Client: The target is putative RNase MJ0125 from Methanocaldococcus jannaschii: MPKRDIKAFLYDILSYMDDIINFTKDMDYEEFINNKAIKYAVIRCLEVIGEAVKKIPKDIREKYPHIPFKELAGMRDKLIHQYFGVDYLTVWETAKYEIPEIKKEFEKIIKDLEEK

The starting nanobody, numbered sequentially along its chain, is: DVQLVESGGGLVQPGGSLRLSCAASGFTNNYGAMGWFRQAPGKEREFIGAIRLTRGSTYYADSEQGRFTISRDNSKNTLYLQMNSLRPEDTAVYYCAKGLLSLDNLRDPNDYPYWGQGTLVTVSS

Here is the predicted structure of the unmutated complex.
């Protein structure tokens, strides 16, 4: 995958991460669990991020071994299998507290690709 | 060079207490979870409990009866397991594990990519 195509891909991932951050802004867990629209939107964003991460080339993933690429890539499968017993606390923990930190790591990848 | 190293195991009398430590090194991020598991001879690895790293919230196995406490020293990157009122059935190798994302199943050892070598706890007279 050419560097330009990889960057566009990474920007798409960042856009979904920004959506999650905005959807959960100024919200606590009780507000989250009682807001069906936000829960479903956050779950959909996590699923799309997971699908998109699968397309990041192995040589890029190997340069950033601290980023949980495998776990991110598996998010859709885990969310689908939770349908009858969705663990909204794990969804909340990932979305509210982990996605913002992971976003910082993805921004670093983009910065490294722009610096030749 | 990511590494988990357990310590603090040993021989203890029934009713005694023991504190296990897990030193984590080489990890550059502070999210996901750290967990404690144990494996008695001839049995499958059993979940004890975990702590989520971003907020420090703890989660214990349903079978746990309040005898064990998980804590973490963020400044030393060390996970602890305080075990009280020990019984002979607590005899096992105790493992520390690190998961990389809270969405993973914290109870499932297959969702933890990093493991320590284990520390033996023997509860006997």
């Amino acid at each position: 995958m050419p560097k330009r195509d990889i960057k566009a891909f990474l920007y798409d991932i960042l856009s979904y991460m920004d959506d999650i951050i905005n959807f959960t802004k100024d919200m606590d867990y009780e507000e989250f669990i009682n807001n069906k629209a936000i829960k479903y939107a956050v779950i959909r964003c996590l699923e799309v991020i997971g699908e998109a991460v699968k397309k990041i080339p192995k040589d890029i993933r190997e340069k950033y071994p601290h980023i949980p690429f495998k776990e991110l890539a598996g998010m859709r499968d885990k969310l689908i299998h939770q349908y009858f017993g969705v663990d909204y606390l794990t969804v909340w923990e990932t979305a509210k507290y982990e996605i913002p930190e992971i976003k910082k790591e993805f921004e670093k990848i983009i910065k490294d690709l722009e610096e030749k | 060079d990511v590494q988990l190293v357990e310590s603090g195991g040993g021989l203890v009398q029934p009713g005694g207490s023991l504190r296990l430590s897990c030193a984590a090194s080489g990890f550059t991020n502070n999210y996901g979870a750290m967990g404690w598991f144990r494996q008695a001879p001839g049995k499958e690895r059993e979940f004890i409990g975990a702590i989520r790293l971003t907020r420090g919230s703890t989660y214990y196995a349903d079978s746990e009866q309040g005898r064990f406490t998980i804590s973490r020293d963020n400044s030393k990157n060390t996970l602890y397991l305080q075990m009280n009122s020990l019984r002979p059935e607590d005899t096992a190798v105790y493992y520390c594990a690190k998961g990389l994302l809270s969405l993973d199943n914290l109870r499932d050892p297959n969702d933890y990519p990093y493991w320590g070598q284990g520390t033996l706890v023997t509860v006997s007279s």

Consultant: All structures and outcomes here are computed predictions rather than measurements.

Client: Suppose the nanobody acquires D104Y in CDR3. Which way would binding move?

Consultant: Upward, by prediction, so this design becomes the baseline. The binder's Asp104 forms a salt bridge with target Lys78 but sits near the like-charged Glu71. Tyrosine lies against both and hydrogen-bonds to the Glu71 backbone. Less repulsion and more packing plausibly outweigh the lost bridge.

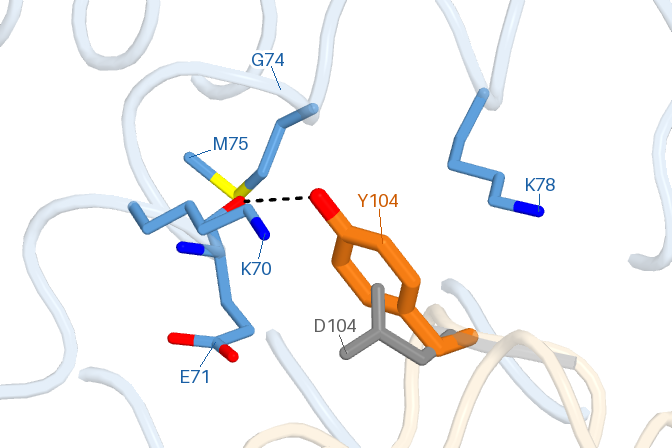
D104Y, with the old side chain gray, the new one orange, and target residues including Glu71 and Lys78 blue. Here and below, any dashes link polar atoms that lie close in one sampled model; a bond that most other predictions lack is treated as absent in the text.

Client: Is Y104N an upgrade?

Consultant: No, a predicted downgrade, so Tyr104 stays. Asparagine still touches target Glu71, but loses the backbone hydrogen bond and the contact with target Lys78. Some CDR1 contacts also drop away. Since asparagine is uncharged too, tyrosine seems to offer more than charge removal.

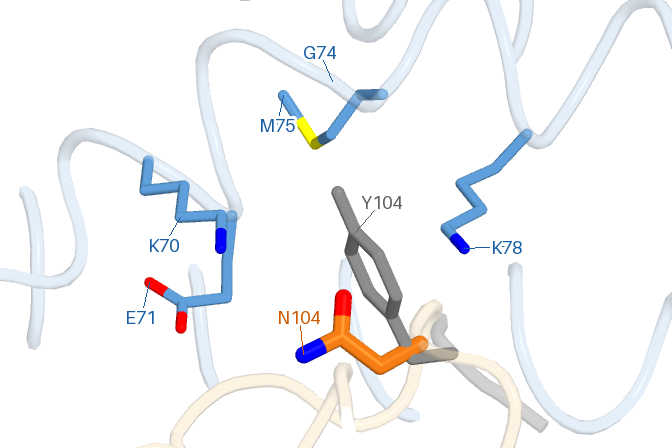
Y104N beside target Glu71, Met75 and Lys78.

Client: Is combining R52F, T54K and S57R in CDR2 with S102A in CDR3 likely to harm binding?

Consultant: No, it is predicted to be neutral, and the baseline stands. Binder Phe52 reaches target Leu89 and Thr90, while Lys54 and Arg57 form salt bridges with target Glu101 and Glu93. However, the pose shifts, and binder position 102 trades its hydrogen bonds to target Glu98 for contacts with Met75 and Thr94. Gains and losses may cancel.

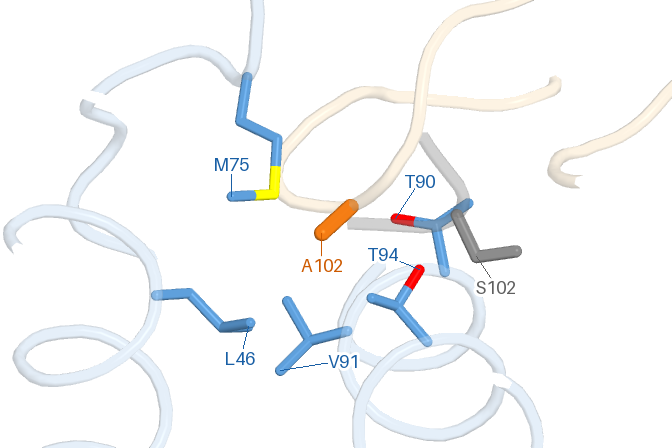
S102A near target Met75 and Thr94, with the old binder laid onto the new pose.

Client: Which direction does binding move with P113I in CDR3?

Consultant: Sharply downward in the prediction, so Pro113 stays. Proline only grazes target Glu71, whereas isoleucine rests against it. Binder Leu101 loses target Thr94, but new hydrogen bonds appear elsewhere, so the contacts don't explain so large a drop. Proline's rigid ring may help shape the loop.

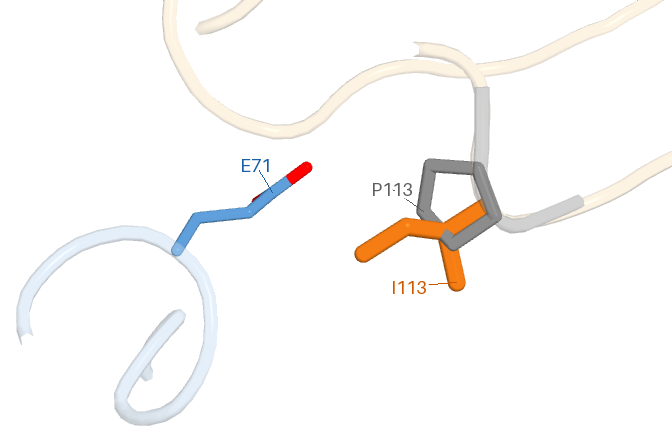
P113I beside target Glu71.

Client: Do Y31L in CDR1, R52F, T54K and S102A together weaken or strengthen binding?

Consultant: They strengthen predicted binding, and all four enter the baseline. Binder Leu31 keeps tyrosine's contacts with target Pro68, Glu98 and Ile102 but releases Glu101, which now pairs with binder Lys54. Phe52 adds a hydrophobic contact with target Leu89. Ala102 gives up serine's side-chain hydrogen bond to target Glu98 but keeps the backbone one. The smaller leucine may make room for the lysine, though no edit can be credited alone.

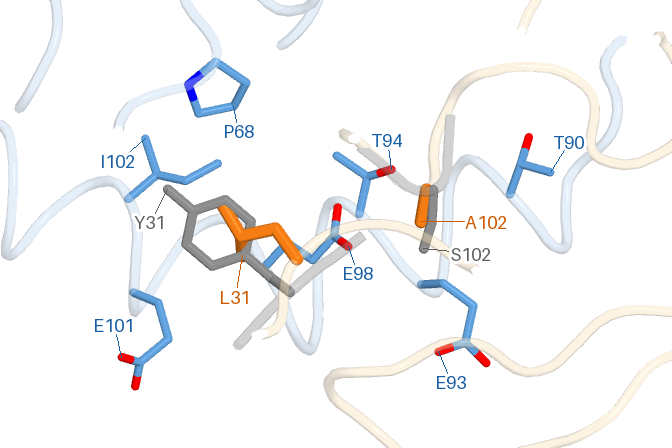
Y31L and S102A among target Pro68, Glu93, Glu98 and Ile102.

Client: My colleague thinks an S57R design would bind more poorly than the baseline. Is that true?

Consultant: No, predicted binding is comparable, and Ser57 stays. Arginine replaces serine's hydrogen bond to target Glu93 with a salt bridge and reaches target Leu89. Meanwhile binder Arg55 loses its own bridge to that glutamate, so one ion pair seems simply to replace another.

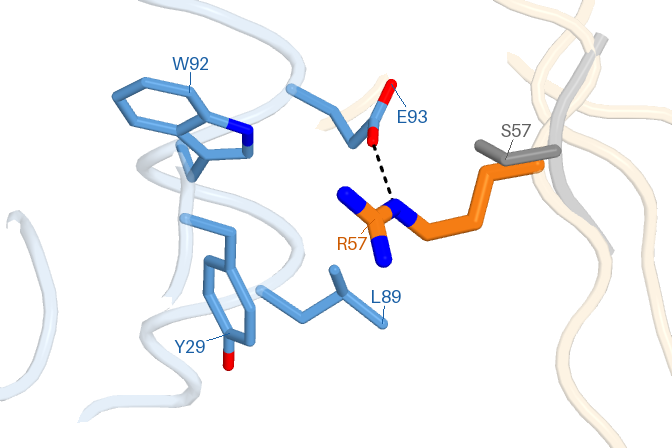
S57R near target Leu89, Trp92 and Glu93.

Client: If the baseline acquired F52Y, R55S, A102S and Y104S, where would binding go?

Consultant: Probably nowhere; the prediction is flat, and none is kept. Binder Tyr52 packs as phenylalanine does, while the hydroxyls of Ser55 and Ser102 bond to target Glu93 and Glu98. Binder Ser104 abandons tyrosine's contacts with target Glu71 and Lys78, a loss the other edits may offset.

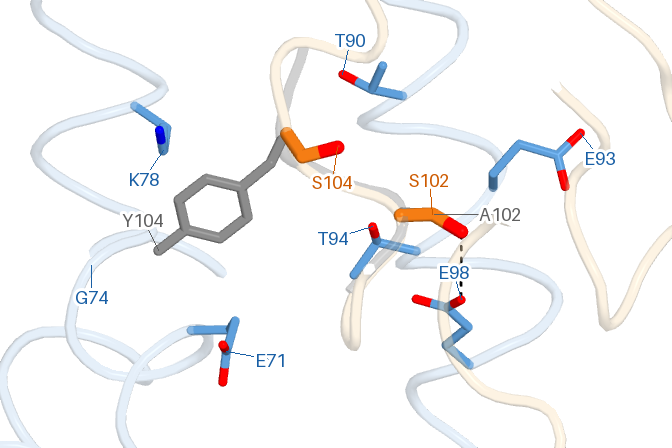
A102S and Y104S with target Glu71, Lys78, Glu93 and Glu98.

Client: Is L31N an upgrade?

Consultant: More of a sidegrade, as modelled, so Leu31 remains. Asparagine keeps target Glu98 but leaves the nonpolar Pro68 and Ile102. Binder Lys54 also loses its salt bridge, while binder Tyr59 gains a hydrogen bond to target Glu93, which may compensate.

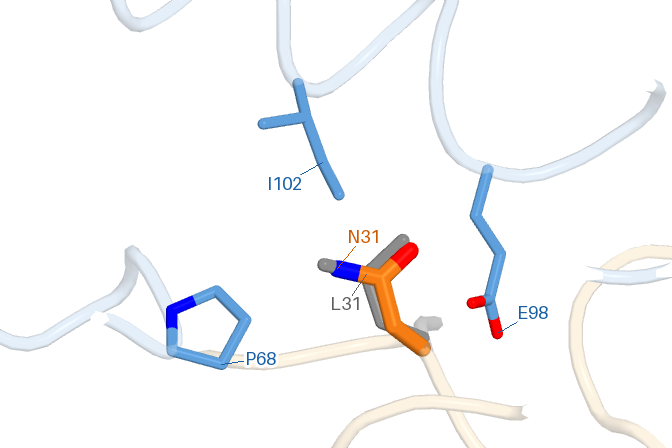
L31N beside target Pro68, Glu98 and Ile102.

Client: Is a design with N29L, F52K, L100K and N105A likely to harm binding?

Consultant: Yes, the predicted harm is large, and the baseline is unchanged. In CDR1, Leu29 cannot make asparagine's hydrogen bond to the backbone of target His66. Binder Lys52 loses the ring's packing against target Leu89 and Glu93. In CDR3, Lys100 still meets target Glu71 and adds Pro68, while Ala105 gives up only a faint contact with target Lys78. The losses at binder positions 29 and 52 are plausible causes, but neither is isolated.

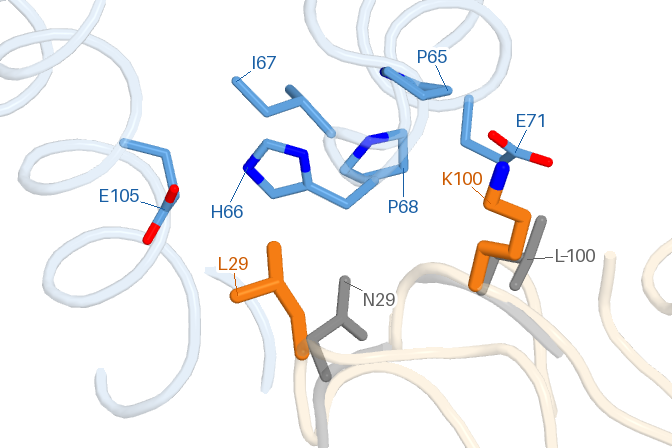
N29L and L100K near target His66, Pro68, Glu71 and Glu105.

Client: Which way does binding move with R107Y in CDR3?

Consultant: Nowhere, by prediction, and Arg107 stays. Its salt bridge with target Asp87 gives way to a glancing touch from tyrosine. That bridge appears dispensable, perhaps helped by new contacts from binder Tyr59 and Leu103 to target Glu93 and Thr90.

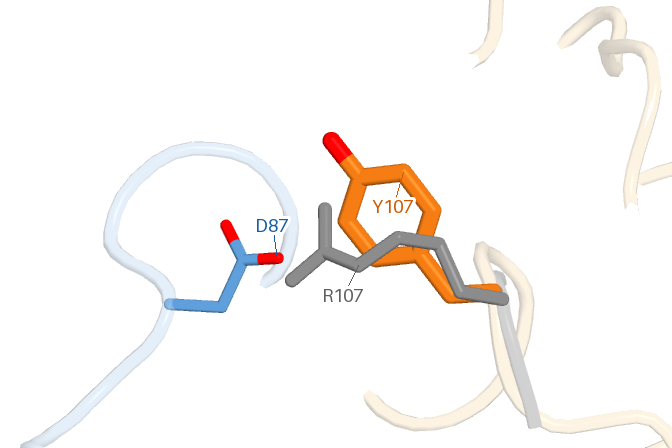
R107Y beside target Asp87.

Client: Does S57H weaken or strengthen binding?

Consultant: Neither; computed binding is steady, and serine is retained. Histidine hardly reaches target Glu93, to which serine hydrogen-bonds, suggesting that this bond contributes little.

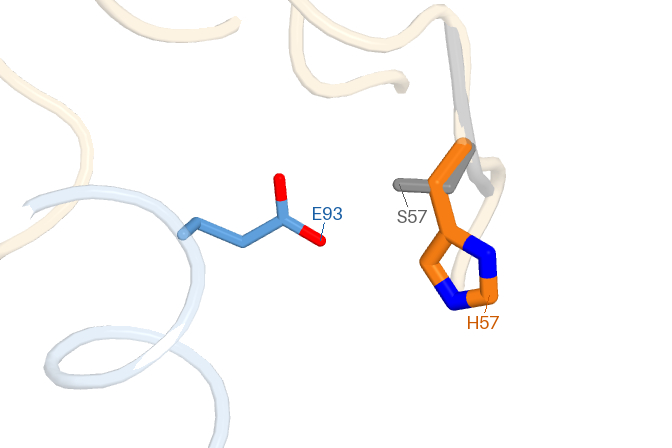
S57H beside target Glu93.

Client: My colleague expects R55I in CDR2 to bind more poorly than the baseline. What is your opinion?

Consultant: Predicted binding is comparable, so the baseline holds. Isoleucine preserves arginine's contact with target Tyr97 but loses the packing and salt bridge with target Glu93. Exposed ion pairs often yield little, because water already solvates both charges well, and that may apply here.

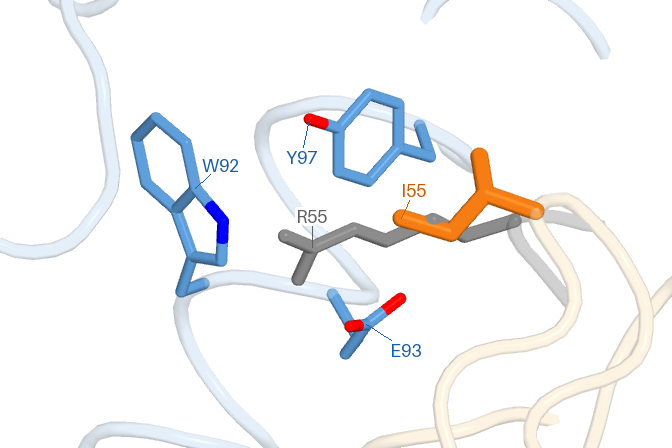
R55I near target Trp92, Glu93 and Tyr97.

Client: And if the baseline acquired R55S alone, which way would binding move?

Consultant: Slightly upward, the prediction suggests, and Ser55 joins the baseline. Serine still touches target Tyr97 and replaces the salt bridge to target Glu93 with a hydrogen bond, while binder Ser57 loses its own bond there. A short polar side chain may satisfy the glutamate without the cost of ordering a flexible arginine.

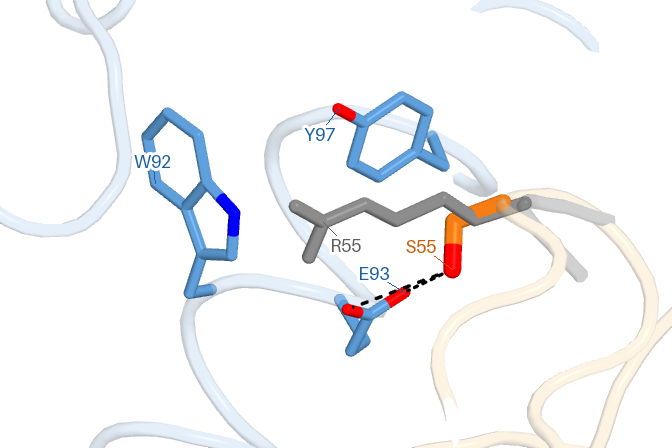
R55S near target Trp92, Glu93 and Tyr97.

Client: Is F52V an upgrade?

Consultant: No, a computed downgrade, so Phe52 stays. Valine touches target Glu93 but no longer reaches Leu89. Binder Lys54, Ala102 and Leu103 also lose some packing, although Ser57 and Tyr59 gain hydrogen bonds. Being hydrophobic seems insufficient here without the reach and flat face of a ring.

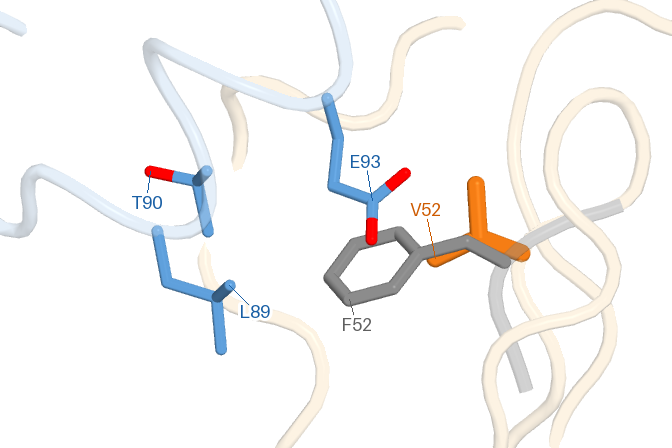
F52V beside target Leu89, Thr90 and Glu93.

Client: Are K54W, S55M, L101N and L103Q together likely to be harmful?

Consultant: Yes, predicted binding is far worse, and the edits are dropped. The nanobody cannot be placed reliably, so its new contacts are unknown. In the baseline, binder Leu101 and Leu103 cover a hydrophobic patch that includes target Leu72, Met75, Leu79 and Val91. Polar amides would probably suit it poorly, but the CDR2 edits also remove partners for target Glu101 and Glu93, so the blame cannot be apportioned.

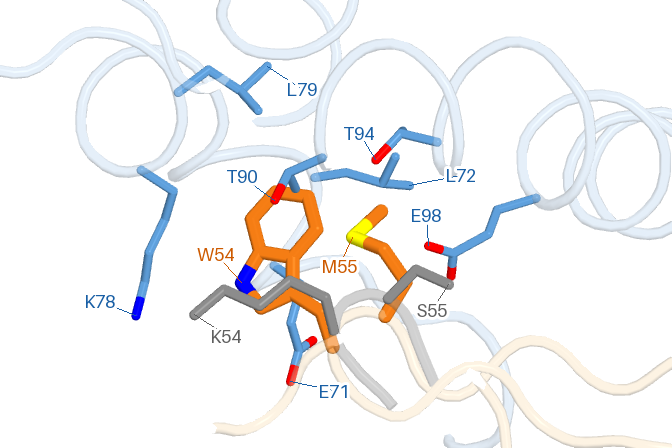
K54W and S55M, with the old binder laid onto the new pose and target residues including Glu71, Lys78 and Thr94 drawn.

Client: Which design is best overall?

Consultant: The one carrying Y31L, R52F, T54K, R55S, S102A and D104Y. It is predicted to bind far better than the start, with a confidently modelled interface.

Its sequence is: DVQLVESGGGLVQPGGSLRLSCAASGFTNNLGAMGWFRQAPGKEREFIGAIFLKSGSTYYADSEQGRFTISRDNSKNTLYLQMNSLRPEDTAVYYCAKGLLALYNLRDPNDYPYWGQGTLVTVSS

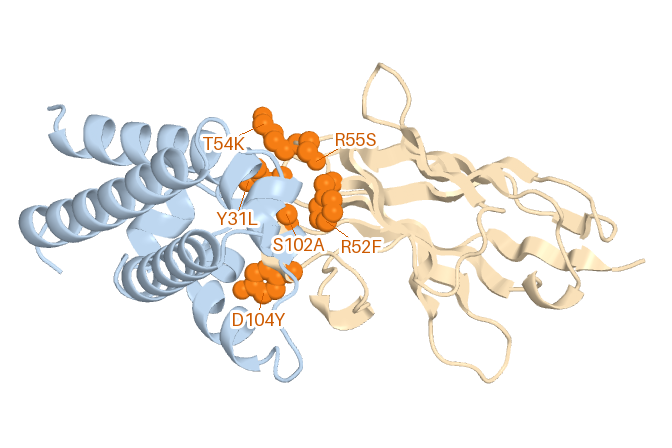
The final complex, with the target pale blue, the binder pale orange and side chains that differ from the start as orange spheres.

Client: What does this target want from a binder?

Consultant: The predictions favor hydrophobic and aromatic packing on its helices, edged with hydrogen bonds. In CDR3, that means leucines at 101 and 103 around target Met75, though they are never varied alone, and tyrosine at 104 against target Glu71 and Lys78. Proline is strongly preferred to isoleucine at binder position 113, despite scant contact.

In CDR2, they favor an aromatic ring at 52 reaching target Leu89 and, slightly, serine at 55 beside target Glu93. Binder Lys54, facing target Glu101, has support as part of a group with Leu31, Phe52 and Ala102. In CDR1, the best design keeps Asn29 bonded to the backbone of target His66. Binder positions 31, 57 and 107 tolerate the single edits tried.

The predictions argue against aspartate or asparagine at binder position 104, valine at 52 and, less certainly, polar replacements for Leu101 and Leu103. They give little reason to crowd more positive charge around target Glu93.